# An antibody Fv against a basic surface of a sugar metabolism transcriptional regulator

A lysine at the end of a helix, with an arginine close by on either side, marks the site that this antibody Fv addresses on a sugar metabolism transcriptional regulator from Pseudomonadota. Every structure and effect described here is a prediction, and none rests on a binding measurement.

Target sequence: MILSELTGYLAEHGRVALKDLSYRFDASPDALRGMLATLERKGRIRRVEGGAACAATCSKCDPDAMETYEWLGQARPDADPSP

Starting design: VH: QVQLVQSGAEVKKPGASVKVSCKASGYGSTNLDISWVRQAPGQGLEWMGVIYRDGIAEYAQKLQGRVTMTTDTSTSTAYMELRSLRSDDTAVYYCARYTQRGLDVWGQGTTVTVSS VL: DIQMTQSPSSLSASVGDRVTITCRASEDVLDFVSWYQQKPGKAPKLLIYAADKLQTGVPSRFSGSGSGTDFTLTISSLQPEDFATYYCQQDFDKSTFGQGTKLEIK

In silico complex, binder last:
């Protein structure tokens, strides 16, 4: 199920750009945004403002290229038992 | 801290509609996401849906088309309306605060009886 | 919708017993599972969230484990106040409850 794979990927990598997700899952940014919006409403991720370089002059930035999501650490997809 | 108080019991005939309210009060009671859960007599819990603070709702597939969940942020009140009632909609209806930690605050429940 | 199947449907046990209740998801739900206790005439009470995290105010004899599709609630030493009905809930994609496990005094 792509939603579980998407969620697991975000949990594993912590902070991922939408462009990288689009490439990784071979899916359009719009298709991913629907699933990402659901994850955001559930408090599992948040959309992060663009990188430091974009913060000064966001009119130069492609919003899709800078769109980044951060895992909020509420659940681990594969809980790792400690020794 | 947060309390959820629901509207009173309802008796309805098949084909009617019911609208249950869930008023939040106390510290931290603004901008809540609210889930609705029902329980038929002697049966288990059935998730009905969730209304998020941004006004978007998700519904259980079984109820899609018959249920509408809304919020009124000015009164800190969530609403669940179930239409085209049938006898198997007889249940106690709960609202609960939806959080990343699950449903951690529950209303007292509202009994809805559907009988001919 | 993702189905949650609890086992057993009912269980008889004595005070002091170790009790285990299981829940199986029809699809991978990661660790988005919570457990609730419900006593007759009362709203459910959250016990465990994120599969294995104890809710504030819940006694440490309650614990949860699992990820993916198989989840377990354990009560390490059963107390008189623990006789109730227990539900698992997945909150990964929409939400669904298990059918419940009624825990009765033997």

Numbering is sequential along each chain, and binder residues carry the prefix VH or VL. In the starting model, VH D54, VH E58 and VL D91 form salt bridges with the target's basic cluster of R41, K42 and R44, while the VL loops meet the target's first helix at L3, S4 and T7. Each trial makes a change in the parent, the best design so far, and is compared with it. A change is carried forward only where stated.

## The VH loops and the basic surface

In trial 1, VH R101→W is computed to be favorable. The CDR-H3 arginine has no stable contact, whereas tryptophan hydrogen-bonds to the backbone of target Q74 and lies against Q74, R76 and P77. The pose shifts, and VL Y49 now meets target R76. A broad, neutral ring probably suits this arginine-bearing loop better than another positive charge. This variant becomes the parent.

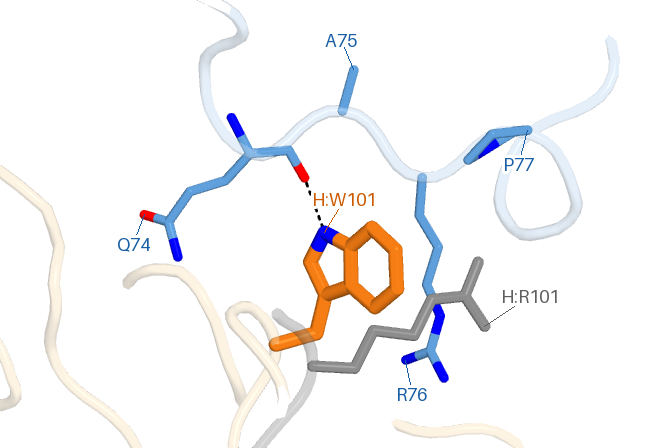
VH R101→W beside target Q74, A75, R76 and P77, with the old side chain in gray, the new one in orange and target residues in blue. These views use one predicted model apiece and draw its polar contacts as dashes; the text goes by what most predictions agree on, which may be fewer bonds.

Trial 2, VH E58→D, lowers predicted affinity. This CDR-H2 position loses its salt bridge to target K42, and the hydrogen bond from VH Y52 to that lysine goes too, as does the packing of VH W101 against target Q74. Aspartate keeps the charge but appears too short to deliver it.

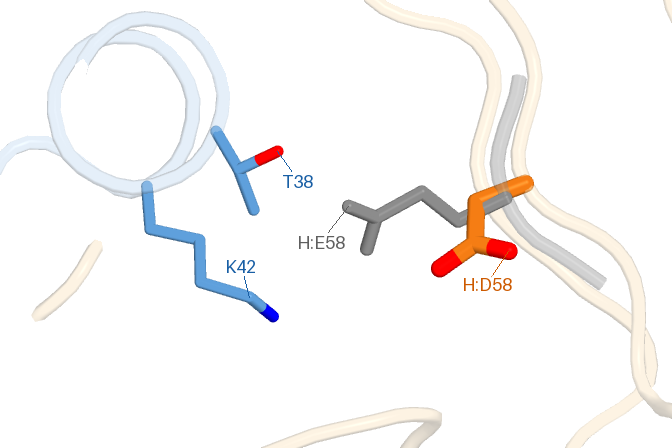
VH E58→D with target T38 and K42.

With VH D104→S in trial 3, the modelled interaction gets weaker. In the parent, this CDR-H3 aspartate pairs with target R76, but serine finds no lasting partner. A new contact between VH W101 and target P81 apparently cannot make up for the salt bridge.

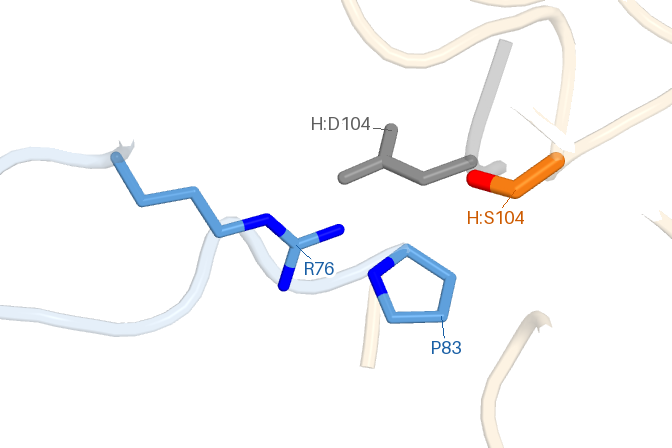
VH D104→S with target R76 and P83.

Trial 4, VH I56→Q, leaves predicted affinity about the same. Both side chains rest against target R41, suggesting that this CDR-H2 contact does not require a purely hydrophobic residue.

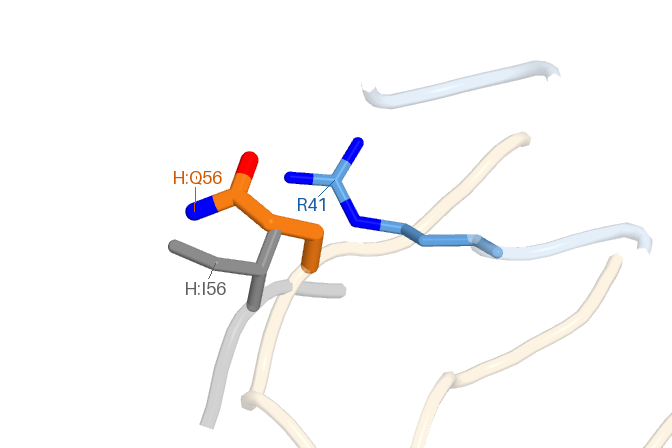
VH I56→Q next to target R41.

VH Y52→D, in trial 5, is strongly disfavored by the calculation. The CDR-H2 tyrosine lies along target R41 and hydrogen-bonds to K42, and without it the Fv cannot be placed reliably. Even beside basic residues, a short acid seems a poor substitute for the ring's surface and the hydroxyl's reach.

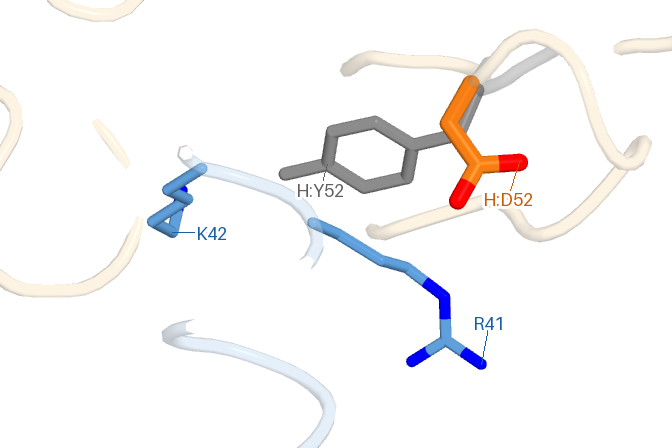
VH Y52→D laid onto the parent's pose, with target R41 and K42.

In trial 6, VH E58→T makes predicted affinity much lower. The parent's salt bridge to target K42 is beyond a neutral threonine, and no dependable pose emerges. Giving up both charge and length may explain why threonine fares worse than aspartate.

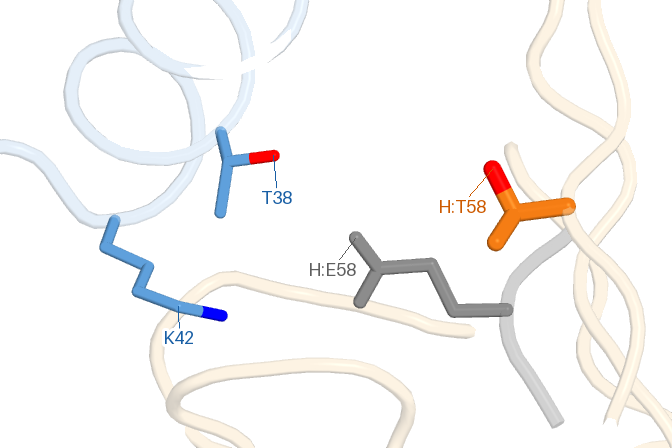
VH E58→T with target T38 and K42.

## Around the target's C-terminal loop

Trial 7, VL Y49→R, is computed to be unfavorable. The framework tyrosine leans on target R76, while arginine holds no steady contact, plausibly because like charges repel. VH Q100 gains a hydrogen bond to the backbone of target G43, but VH W101 loses target P77 and VL F32 loses target Q74.

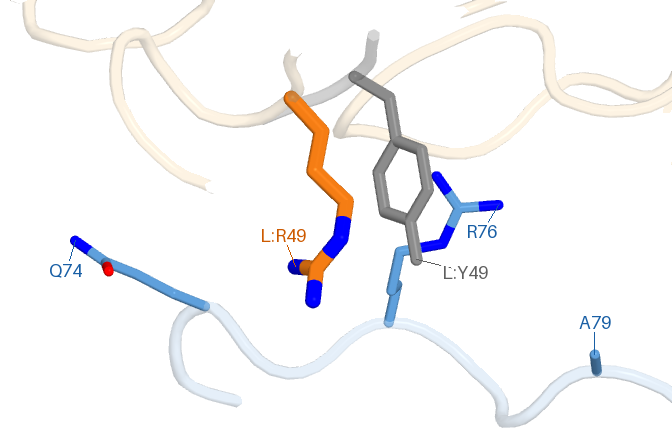
VL Y49→R with target Q74, R76 and A79.

VH W101→E weakens the modelled interaction in trial 8. Glutamate keeps none of the tryptophan's contacts with target Q74, R76 and P77. The pose moves, separating VL F32 and VL A50 from target Q74, and VL Y49 from target R76. Since neither arginine nor glutamate engages the loop, aromatic surface probably matters more here than charge.

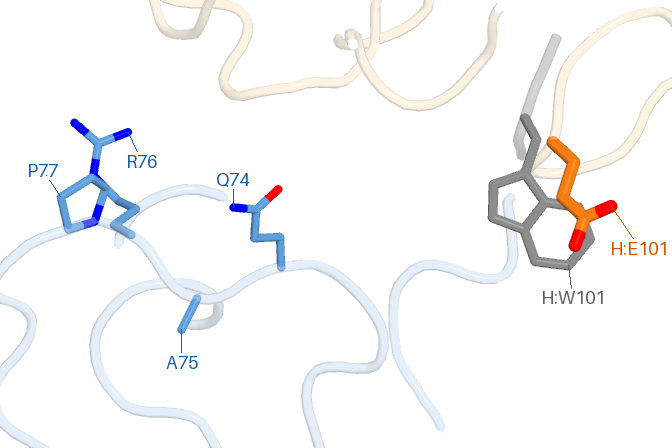
VH W101→E beside target Q74, A75, R76 and P77.

## The basic cluster and its surroundings

In trial 9, VL D93→L is disfavored by the calculation. The CDR-L3 aspartate only grazes target L3, whereas leucine settles against it and makes a backbone hydrogen bond to target K42. VH Q100 also gains a bond to the backbone of target G43. These added contacts do not explain the result, though removing a negative charge near the basic cluster may contribute.

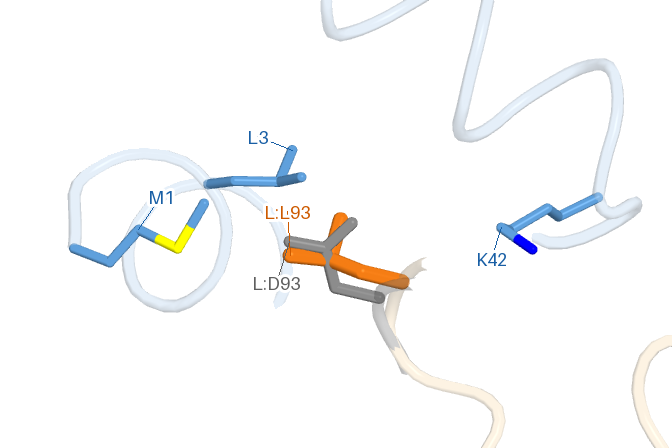
VL D93→L with target M1, L3 and K42.

Trial 10, VH D54→Y, sharply lowers predicted affinity. It removes the CDR-H2 carboxylate that pairs with target R41, and the variant has no trustworthy pose. Lost charge, added bulk or both could be responsible.

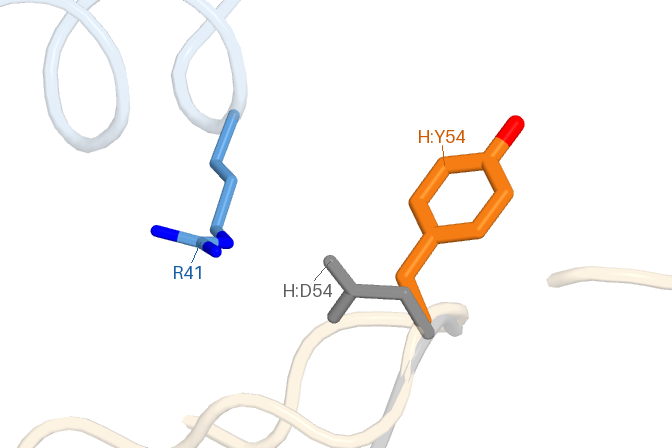
VH D54→Y laid onto the parent's pose, with target R41.

VL D31→Q is computed to be roughly neutral in trial 11. Either CDR-L1 side chain merely brushes target Q74, and a new contact between VH W101 and target A75 brings no evident benefit.

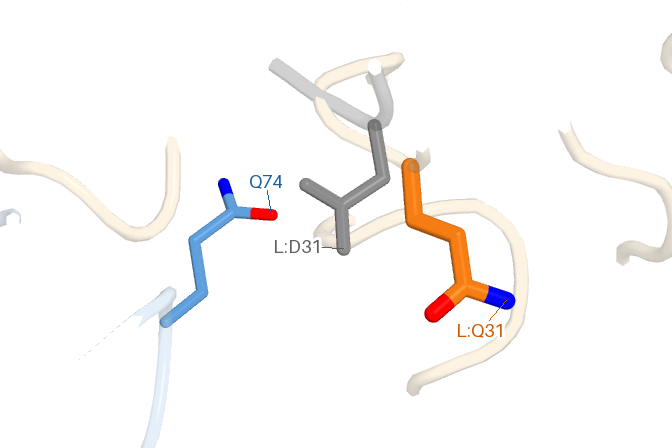
VL D31→Q near target Q74.

With VH Q100→G in trial 12, the modelled interaction gets far weaker. The backbone hydrogen bond from this CDR-H3 position switches from target Q74 to R44 as the pose shifts. Target K42 gains a hydrogen bond from VH Y98 but loses its bonds to VH Y52 and VH E58. VL F92 picks up target L3, while VH W101 loses its bond to target Q74. Glycine may loosen a loop that sets the position of the whole Fv.

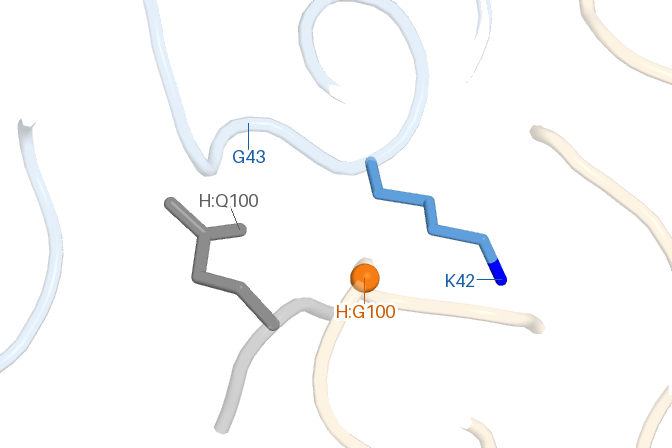
VH Q100→G with target K42 and G43.

## The first helix and the contact at target R41

Trial 13, VL L30→F, raises predicted affinity. The CDR-L1 leucine scarcely reaches target T7, but phenylalanine covers S4, T7 and G8, and VL F92 gains contact with target L3. The target's small serine and glycine probably leave a shallow surface on which a ring can lie. The change is carried forward.

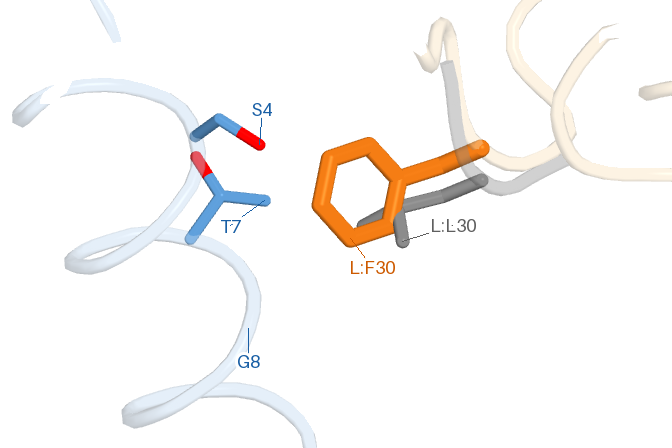
VL L30→F with target S4, T7 and G8.

In trial 14, VL F92→Q is favored by the calculation. The CDR-L3 phenylalanine touches target L3, S4 and T7, whereas glutamine confines itself to T7 and adds a hydrogen bond to it. A polar partner for the threonine seems to be worth more than the wider contact. This variant is the new parent.

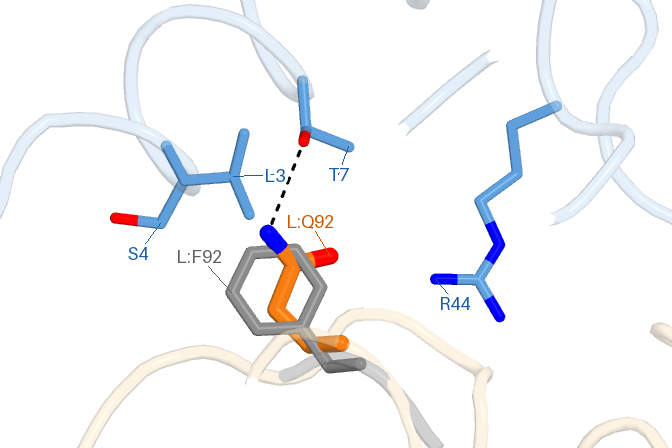
VL F92→Q with target L3, S4, T7 and R44.

VH I56→E, in trial 15, leaves the modelled interaction essentially unchanged. Glutamate lies against target R41 as isoleucine does and forms no salt bridge, perhaps because VH D54 already supplies one.

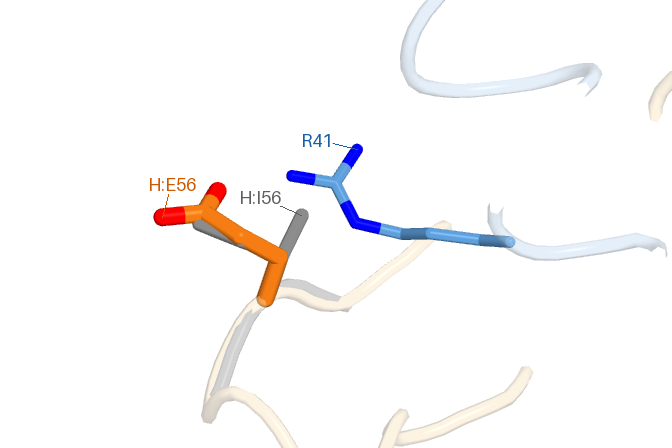
VH I56→E next to target R41.

Trial 16, VL Q92→Y, is computed to be highly unfavorable. Tyrosine hydrogen-bonds to the backbone of target L3 and S4, touches S4 and T7, and makes a backbone hydrogen bond to target R44. However, the hydrogen bond to target T7 disappears, and VL F30 loses target S4. The contacts hardly account for so large a drop, although the ring may crowd its neighbor on the helix.

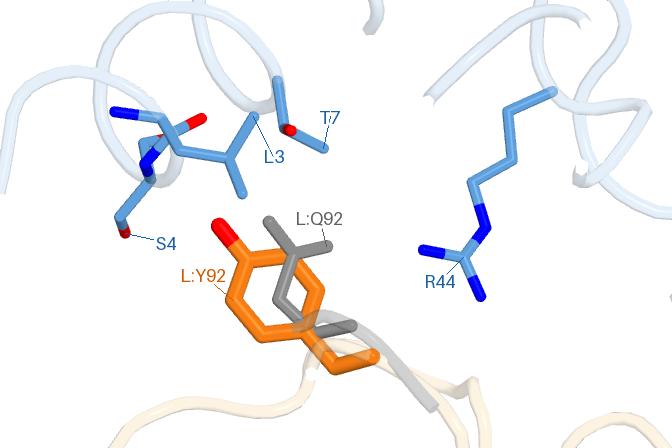
VL Q92→Y with target L3, S4, T7 and R44.

After VL F30→V in trial 17, predicted affinity is lower. Coverage of target S4, T7 and G8 shrinks to a glancing contact with T7, and VL D31 loses its backbone hydrogen bond to target Q74. Like leucine, valine appears too small to span this patch.

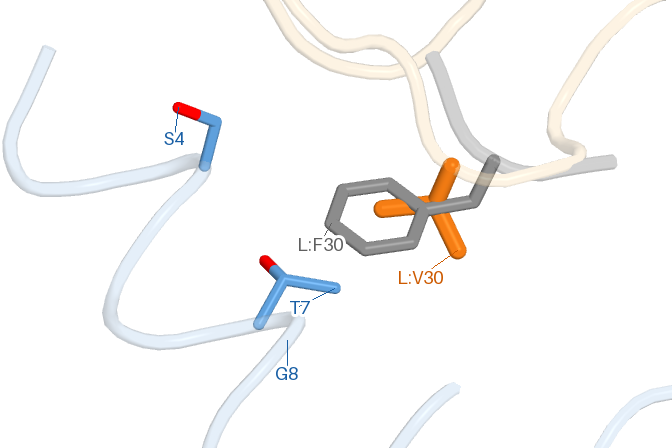
VL F30→V with target S4, T7 and G8.

## CDR-H3 between the target's loops

In trial 18, VH Q100→N makes little difference to predicted affinity. Glutamine rests on target G43 in this parent. Asparagine touches target K42 and Q74, hydrogen-bonds to R44 and the backbone of G43 and G73, and bonds to Q74 through its own backbone. Losses elsewhere may offset these gains, since VH W101 leaves target A75, VL D31 loses its bond to target Q74, and VL Y49 leaves target R76.

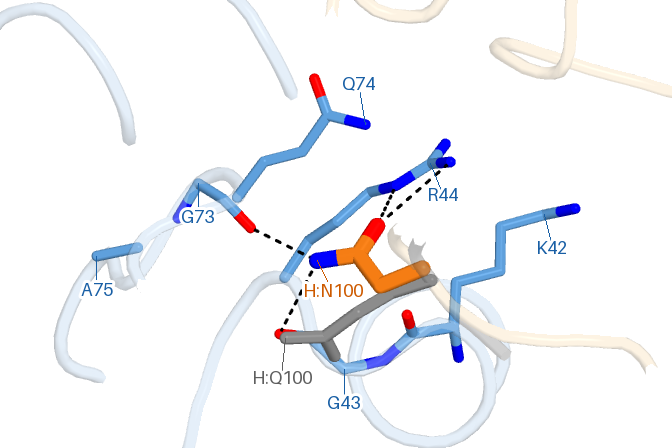
VH Q100→N among target K42, G43, R44, G73, Q74 and A75.

## The whole interface

The best design overall is VH R101→W / VL L30→F / VL F92→Q. The calculation favors it strongly over the starting design, and its interface is predicted with confidence.

Final design: VH: QVQLVQSGAEVKKPGASVKVSCKASGYGSTNLDISWVRQAPGQGLEWMGVIYRDGIAEYAQKLQGRVTMTTDTSTSTAYMELRSLRSDDTAVYYCARYTQWGLDVWGQGTTVTVSS VL: DIQMTQSPSSLSASVGDRVTITCRASEDVFDFVSWYQQKPGKAPKLLIYAADKLQTGVPSRFSGSGSGTDFTLTISSLQPEDFATYYCQQDQDKSTFGQGTKLEIK

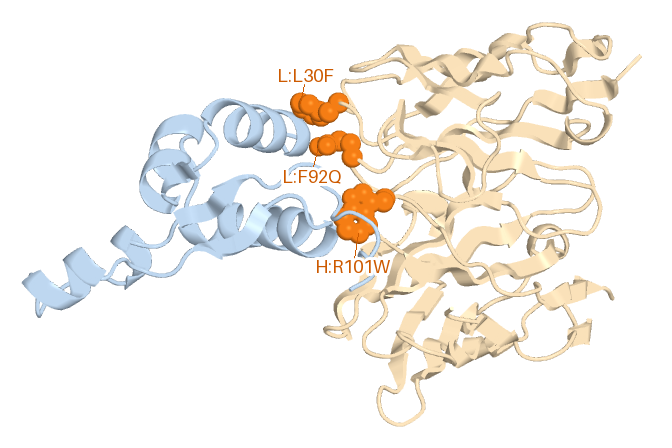
The final complex, with the target in pale blue, the binder in pale orange and the side chains that differ from the start as orange spheres.

At the target's basic cluster, the predictions favor acids that reach their partners: VH D54 for target R41, the full-length glutamate of VH E58 for target K42, and VL D91, which no trial varies, for target K42 and R44. The ring of VH Y52 supports them. At the target loop from Q74 to P77, they favor the aromatic surfaces of VH W101 and VL Y49, together with the acid VH D104. On the first helix, they favor a flat ring at VL 30 and a glutamine at VL 92 that hydrogen-bonds to target T7. VH 56 and VL 31 tolerate the polar replacements tried, and VH 100 accepts either amide.

The predictions argue against shortening or neutralizing the salt-bridging acids, making VL 93 hydrophobic, or exchanging the contacting rings for charged residues, even when the charge complements the target. They also disfavor glycine at VH 100, a smaller aliphatic residue at VL 30 and an aromatic one at VL 92.